The surface our nanobody covers is a mixed patch on a PaaI family thioesterase from Burkholderiales, made of helical segments, strands and the loops beside them. All structures and outcomes here are computational predictions, not experimental measurements.

Here is the target: MSDERLAQYQRIFRAAPFVADLGAELTEVGAGLCHSRLRIEPRHLQHSGVVHAGVITTLADHSAGGAAQTLVPEGHMTVTAELKLSLLRGAKGQVLRCEARVIKPGRQLMFTEADVFCDADGASQLVARLSATMAVVKI

And here is the starting nanobody: QVQLQESGGGLVQAGGSLRLSCAASGNSISNYAMGWYRQAPGKEREFVAAISYKDLTDYADSVKGRFTISRDNAKNTVYLQMNSLKPEDTAVYYCASLGYDYWGQGTQVTVSS

Predicted structure:
């Protein structure tokens, strides 16, 4: 993918003010695929020093929605109808990465999954897994 | 109501190339995300490649760099260019619309070693 096409999808990804304020950014987009990252900063942490679940949820949900958005026709958008996030371990590190995919496309519903990794000192750990149902709506 | 018909399969030696075509009829495919799947004997059907209506693509890791999906909306056709074929690519190849569950009948690709 060219840098120009990635930048175009980056603007769409960050058009949501909450996502932009968190510092989440797009790293890869494809047909039914959306990968993202977030540099961990003190404002993302809870008192224990791990990343707040709300930050992880936002990154995963937005990436899953982005993956679903690539498969809808023009004049349609996706909205999250349901999500479940399993928090598998506390995230301590420098970067969160999310890998989201559509696992079942549909005319009215798209089923998605996303894995969230935390990168610390050259190591990467799976910290959360999301499953989500995206509704396809006409604009 | 889209009908999909694959063609271009056959027998080819390892290292060779084939181009599969998926002709659509009944409706235009310009608004659909389209894909290729394959199924080898005794295995589950697996994803090969996808193309969105805006020409975003994705590939299975096993074919990335060797296979190219494309579409020609004027001809209402999706293509799969398969290069550097391996015996492991032997399968029936299916064209499908993503999200609308339209499937072709499949075309056999056999890669001899």
């Amino acid at each position: 993918m060219s840098d120009e096409r990635l930048a175009q999808y980056q603007r769409i990804f960050r058009a949501a003010p909450f996502v932009a304020d968190l510092g989440a950014e797009l790293t890869e987009v494809g047909a039914g695929l959306c990968h993202s990252r977030l540099r961990i900063e003190p404002r993302h942490l809870q008192h224990s020093g791990v990343v707040h679940a709300g930050v992880i949820t936002t990154l995963a949900d937005h990436s899953a929605g982005g993956a679903a958005q690539t498969l809808v026709p023009e004049g349609h958008m996706t909205v999250t109808a349901e999500l479940k996030l399993s928090l598998l371990r506390g995230a301590k590190g420098q970067v969160l990465r999310c890998e989201a995919r559509v696992i079942k496309p549909g005319r009215q519903l798209m089923f998605t999954e996303a894995d969230v990794f935390c990168d610390a000192d050259g190591a990467s750990q799976l910290v959360a897994r999301l499953s989500a149902t995206m509704a396809v709506v006409k604009i | 109501q889209v009908q999909l018909q694959e063609s271009g399969g056959g027998l080819v030696q390892a290292g060779g190339s084939l181009r599969l075509s998926c002709a659509a009829s009944g409706n235009s495919i310009s608004n659909y995300a389209m894909g290729w799947y394959r199924q080898a004997p005794g295995k589950e059907r697996e994803f090969v490649a996808a193309i969105s209506y805006k020409d975003l693509t994705d590939y299975a890791d096993s074919v990335k760099g060797r296979f190219t999906i494309s579409r020609d909306n004027a001809k209402n056709t999706v293509y799969l260019q398969m290069n550097s074929l391996k015996p492991e690519d032997t399968a029936v190849y299916y064209c499908a619309s993503l999200g609308y569950d339209y499937w072709g009948q499949g075309t056999q690709v056999t890669v001899s070693s």

We number each chain sequentially, with no antibody numbering scheme. On the target, the helices supply Arg5, Tyr9, Thr70 and Leu71, and the strands supply Val29, Gly30 and Arg101. The loops add Ala31, the stretch from Val72 to Glu74, and Pro105 and Arg107.

All three of the nanobody's binding loops reach this patch. In CDR1, Ala33 rests on the target's Leu71. CDR2 spreads from Arg5 to Glu74 and Arg101, while CDR3 lies against Pro105 and Arg107. Each trial edits the best design so far, which we call the current lead.

We begin with L56R. The binder's Leu56, in CDR2, nestles against the target's Tyr9, Val29, Gly30 and Thr70. The variant ranks far lower, and the model cannot place it on the target with confidence. A long, charged arginine is probably a poor occupant for this largely nonpolar spot.

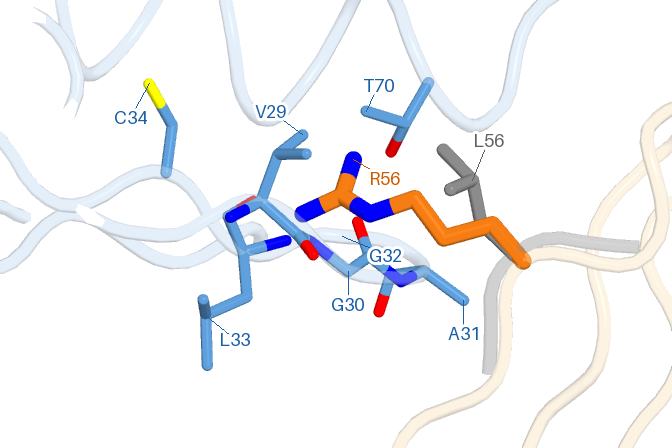
L56R laid onto the earlier design's pose near target Val29, Gly30 and Thr70, with the old side chain gray, the new one orange and target residues blue. Each close-up shows one of several predicted models, with close polar atoms joined by dashes; some don't hold up in repeat predictions, and the text doesn't count them.

The next trial, L56N, replaces the same leucine beside the target's Tyr9 and Val29. This edit is predicted to be very harmful, and again no reliable pose emerges. Asparagine is close to leucine in size, which suggests that the site cares about polarity as well as bulk.

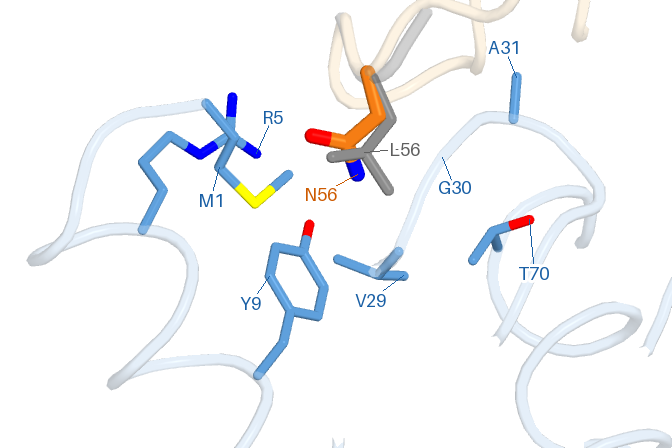
L56N laid onto the earlier design's pose, near target Tyr9, Val29, Gly30 and Thr70.

Now to CDR1 for Y32L, where the binder's Tyr32 makes no consistent contact with the target. The variant ranks higher and becomes the current lead. Leu32 only grazes the target's Pro73, but things change around it. The binder's Asn31 gains a backbone-to-backbone hydrogen bond with the target's Glu74, its Leu98 reaches the target's Leu71, and its Tyr100 settles on Pro73. The smaller side chain may let both CDR1 and CDR3 seat more closely.

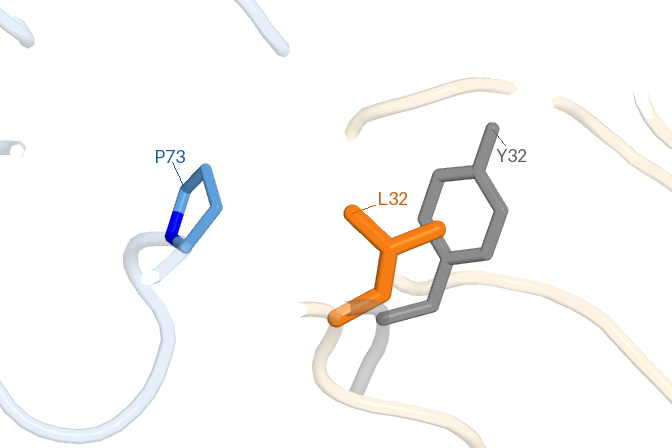
Y32L beside target Pro73.

Then come two CDR2 edits together, T57L and D58I. The binder's Thr57 bonds through its backbone to the backbone of the target's Ala31, while Asp58 lies against that alanine and forms a salt bridge with the target's Arg101. The pair ranks far below the current lead. The backbone bond survives, and Ile58 touches the target's Ala31 and Leu33, but the salt bridge is gone. That loss is a plausible cause, although we cannot separate the two edits.

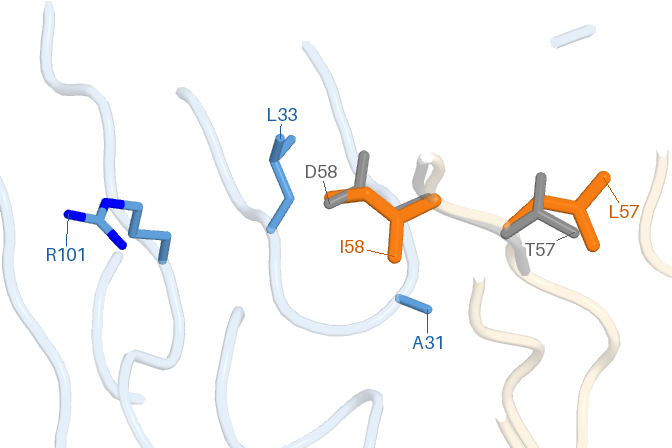
T57L and D58I with target Ala31, Leu33 and Arg101.

S52Y and L56Y also arrive as a pair. The binder's Ser52 just brushes the target's Ala31 and Thr70, and Leu56 still sits by Tyr9 and Val29. Together they are predicted to be very harmful, leaving no trustworthy pose. Two aromatic rings may crowd CDR2 against the target, though either could be responsible.

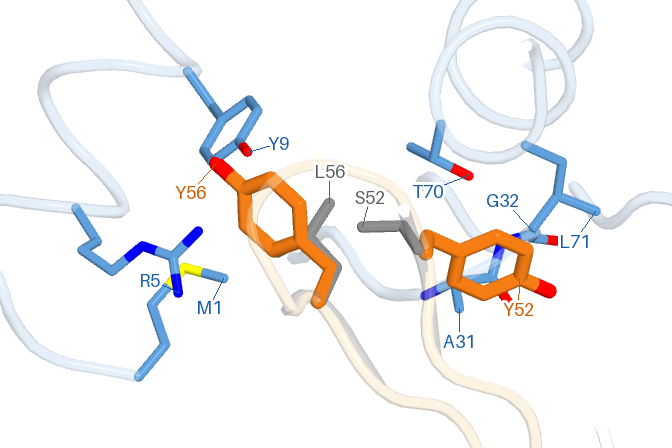
S52Y and L56Y laid onto the earlier design's pose, near target Tyr9, Ala31 and Thr70.

With L56P, we again change the binder's leucine that lies on the target's Tyr9, Val29, Gly30 and Thr70. The design ranks much lower and has no dependable placement. Proline is nonpolar, but it is short and constrains the backbone. Taking the substitutions here together, the site seems to want leucine's shape and reach along with its greasiness.

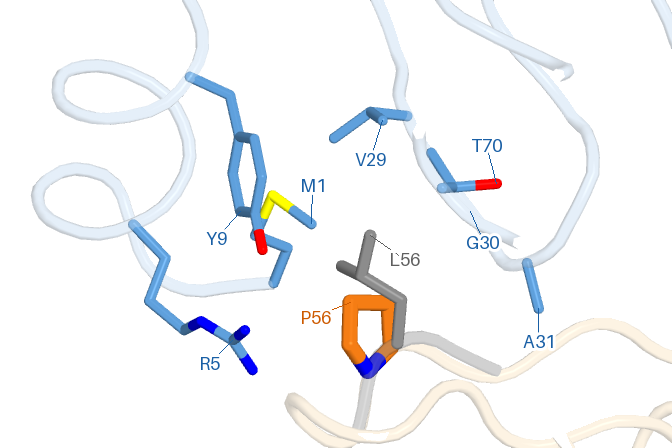
L56P laid onto the earlier design's pose, near target Tyr9, Val29, Gly30 and Thr70.

Next we combine N31G in CDR1 with K54T in CDR2. The binder's Asn31 bonds to the backbone of the target's Glu74, and the backbone of Lys54 bonds to the target's Arg5. This combination is predicted to be helpful, so both edits join Leu32 in the current lead. Both bonds persist, and Thr54 adds a hydrogen bond to the target's Tyr9. That bond could help, as could removing a positive charge near Arg5 or giving CDR1 a flexible glycine, but neither edit is tested alone.

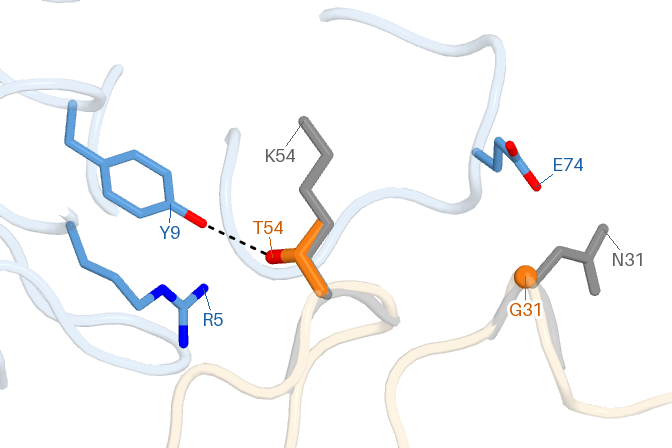
N31G and K54T with target Arg5, Tyr9 and Glu74.

The following trial pairs Y53V with G99F. The binder's Tyr53 lies on the target's Pro73 and Glu74, and Gly99, in CDR3, bonds to the backbone of the target's Arg107. The result ranks far lower. The nanobody shifts, with Phe99 against the target's Phe111 and Ser131, and Val53 scarcely reaching Glu82. The binder's Gly31, Leu56 and Tyr100 lose their respective contacts with Glu74, Thr70 and Pro73. Shrinking one side chain, enlarging the other, or both may unseat the original fit.

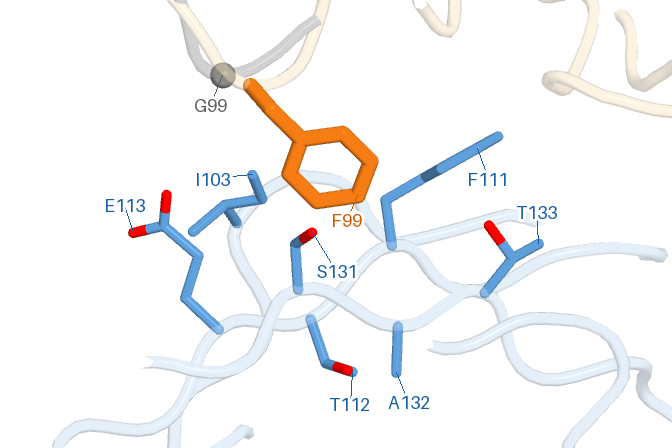
G99F near target Phe111 and Ser131, with the old binder laid onto the new pose.

Y53Q changes only the binder's tyrosine that covers the target's Pro73 and Glu74. The prediction is that it is very harmful, with no convincing pose. Aromatic rings stack well on proline, and a flexible, polar glutamine probably cannot replace that flat surface.

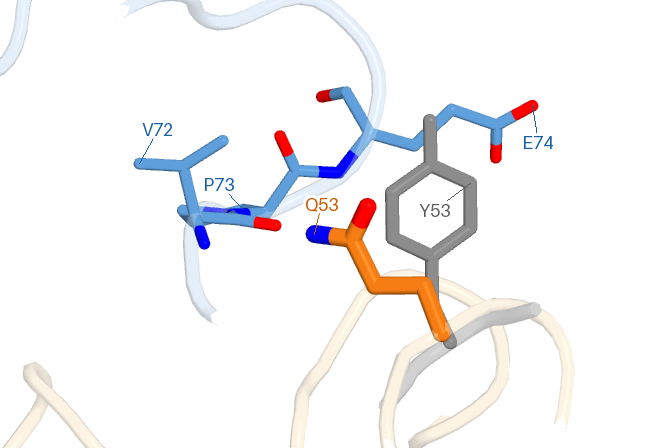
Y53Q laid onto the earlier design's pose, beside target Val72, Pro73 and Glu74.

Back in CDR1, G31Q replaces the binder's glycine whose backbone bonds to the target's Glu74. This variant ranks far lower. Yet Gln31 keeps the bond and even adds packing against Glu74, so the contacts do not explain the result.

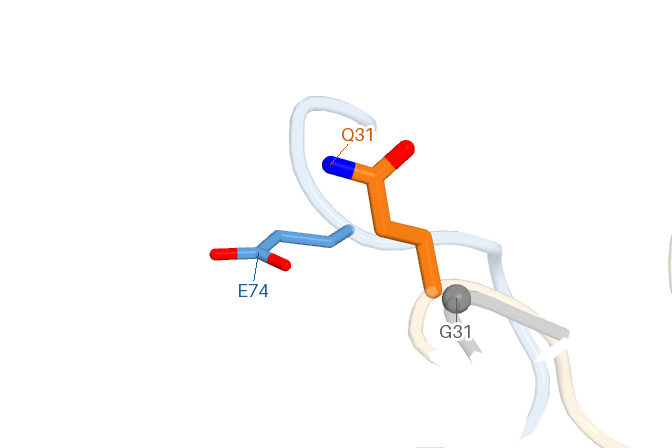
G31Q beside target Glu74.

One position along is L32K. In the current lead, the binder's Leu32 rests on the target's Pro73. The edit is predicted to be strongly harmful. The pose moves, and Lys32 finds no lasting partner. Since leucine outranks both tyrosine and lysine here, a modestly sized nonpolar side chain appears to suit this position.

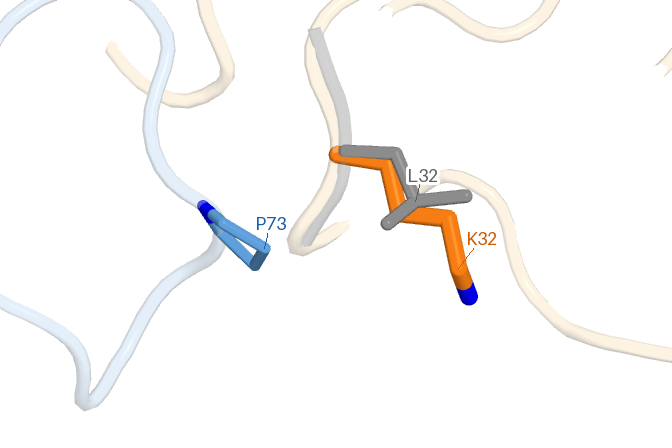
L32K beside target Pro73.

S52D takes us to the CDR2 serine that lightly touches the target's Ala31 and Thr70. It ranks far below the current lead. Asp52 forms a salt bridge with the target's Arg5, but the nanobody shifts. Its Thr54 loses the bonds to Arg5 and Tyr9, its Leu56 leaves Tyr9 for the target's Glu4 and Gln8, and its Gly99 gains a backbone bond to the target's Gly106. The new charge pair seems to come at the cost of a better arrangement.

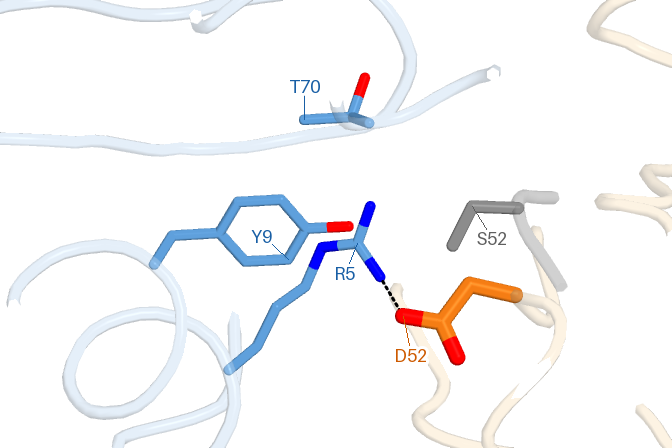
S52D with target Arg5, Tyr9 and Thr70.

In CDR3 we try L98M, where the binder's leucine touches the target's Leu71 and Pro105. The design ranks higher, and Met98 is carried into the current lead. It has the same two partners, so the contacts alone give no explanation. Methionine's longer, unbranched chain may simply fit between them more comfortably.

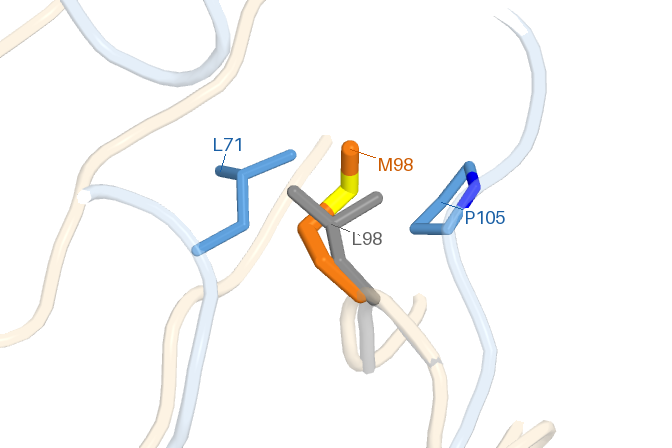
L98M with target Leu71 and Pro105.

Now consider D55S. The binder's Asp55, in CDR2, only skims the target's Arg5. The edit is predicted to be harmless, with no real gain, and the current lead stays. Ser55 makes the same glancing contact, suggesting that the negative charge contributes little.

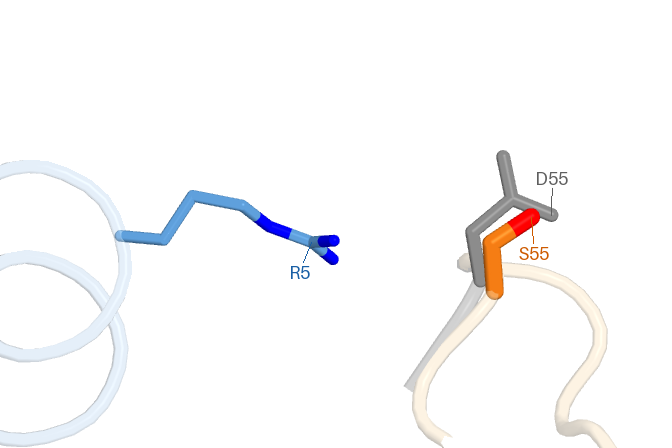
D55S beside target Arg5.

A50I alters an alanine at the start of the binder's CDR2 that hardly reaches the target's Ala31. This design ranks lower. Ile50 now presses on the target's Leu71, and the binder's Leu56 picks up Ala31. These added contacts do not account for the drop, though the branched side chain might crowd its neighbours.

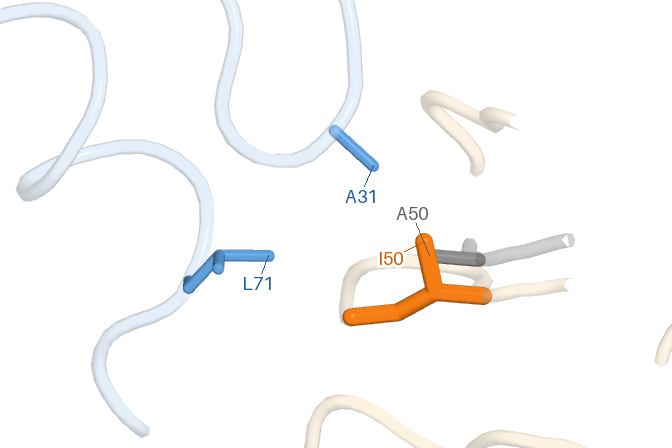
A50I with target Ala31 and Leu71.

Next door is I51F, at a binder isoleucine that also has only a faint contact with the target's Ala31. It is predicted to be harmful. Phe51 touches that alanine just as faintly, so the interface offers no clear reason. This position usually faces into a nanobody's core, where a larger ring could disturb the support for CDR2.

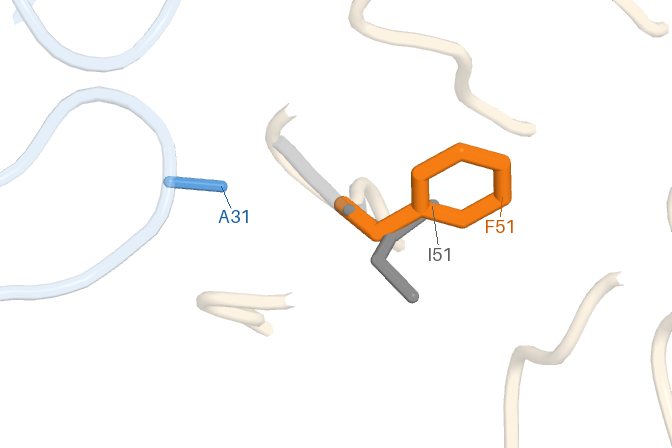
I51F near target Ala31.

T54S and G99R come together. The binder's Thr54 bonds to the target's Arg5 and Tyr9, and Gly99 bonds to the backbone of its Arg107. The variant ranks much lower. It adopts a different pose, with Ser54 hydrogen-bonded to the target's Glu82. Arg99 forms a salt bridge with the target's Glu113 and a hydrogen bond with Ser131, but sits near the like-charged Arg129. Both trials that enlarge the binder's Gly99 move the nanobody, hinting that room is tight there, although each includes a second edit.

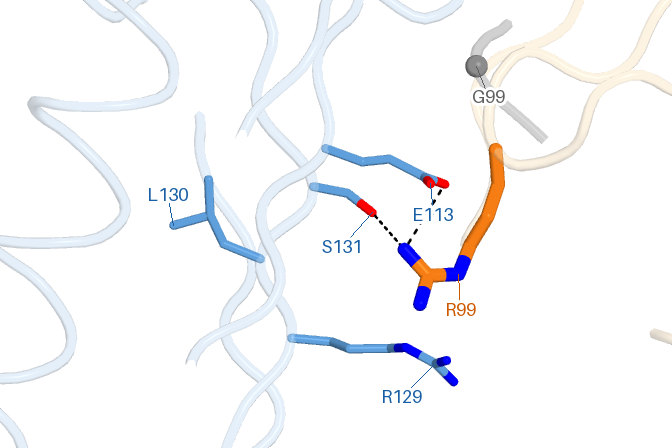
G99R near target Glu113, Arg129 and Ser131, with the old binder laid onto the new pose.

With D55Y we return to the binder's aspartate at the fringe of the target's Arg5. The variant ranks about level with the current lead and is not kept. Tyr55 likewise makes only a passing contact. As both serine and tyrosine are tolerated, this side chain probably faces mostly toward solvent.

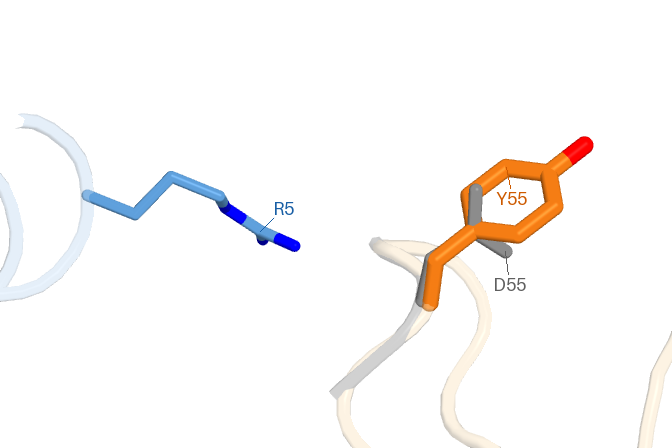
D55Y beside target Arg5.

The best design overall therefore carries N31G, Y32L, K54T and L98M. It ranks far higher than the starting nanobody, and its interface is predicted with confidence.

Here is its sequence: QVQLQESGGGLVQAGGSLRLSCAASGNSISGLAMGWYRQAPGKEREFVAAISYTDLTDYADSVKGRFTISRDNAKNTVYLQMNSLKPEDTAVYYCASMGYDYWGQGTQVTVSS

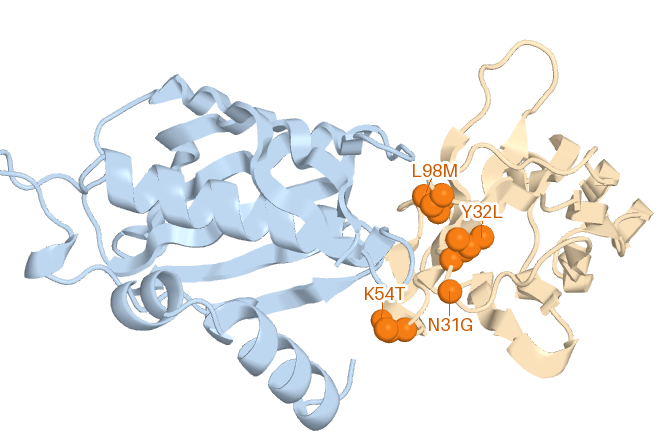
The whole final complex, with the target pale blue, the binder pale orange and the side chains that differ from the start shown as orange spheres.

So what does this target want from a binder? The predictions favor a leucine at binder position 56, against the target's Tyr9, Val29, Gly30 and Thr70, and a tyrosine at 53, over its Pro73 and Glu74. They favor nonpolar side chains at 32 and 98, with leucine on the target's Pro73 and methionine between its Leu71 and Pro105. The binder's Ala33 and Tyr100, never varied, add packing on Leu71 and on Pro73 and Arg107, respectively.

Around that packing, the modelled interface uses backbone bonds from the binder's Gly31, Thr57 and Gly99 to the target's Glu74, Ala31 and Arg107. The binder's Thr54 bonds to Arg5 and Tyr9, and its Asp58 pairs with Arg101. The predictions favor keeping these, although the evidence at 54, 57, 58 and 99 comes from paired edits. Binder position 55 looks free to vary.

What they disfavor in the binder is a polar, charged or proline residue at 56, glutamine at 31 or 53, lysine at 32, aspartate at 52, extra bulk at 50 or 51, and possibly a large side chain at 99. Above all, they favor edits that refine the existing fit over edits that win new contacts by moving the nanobody.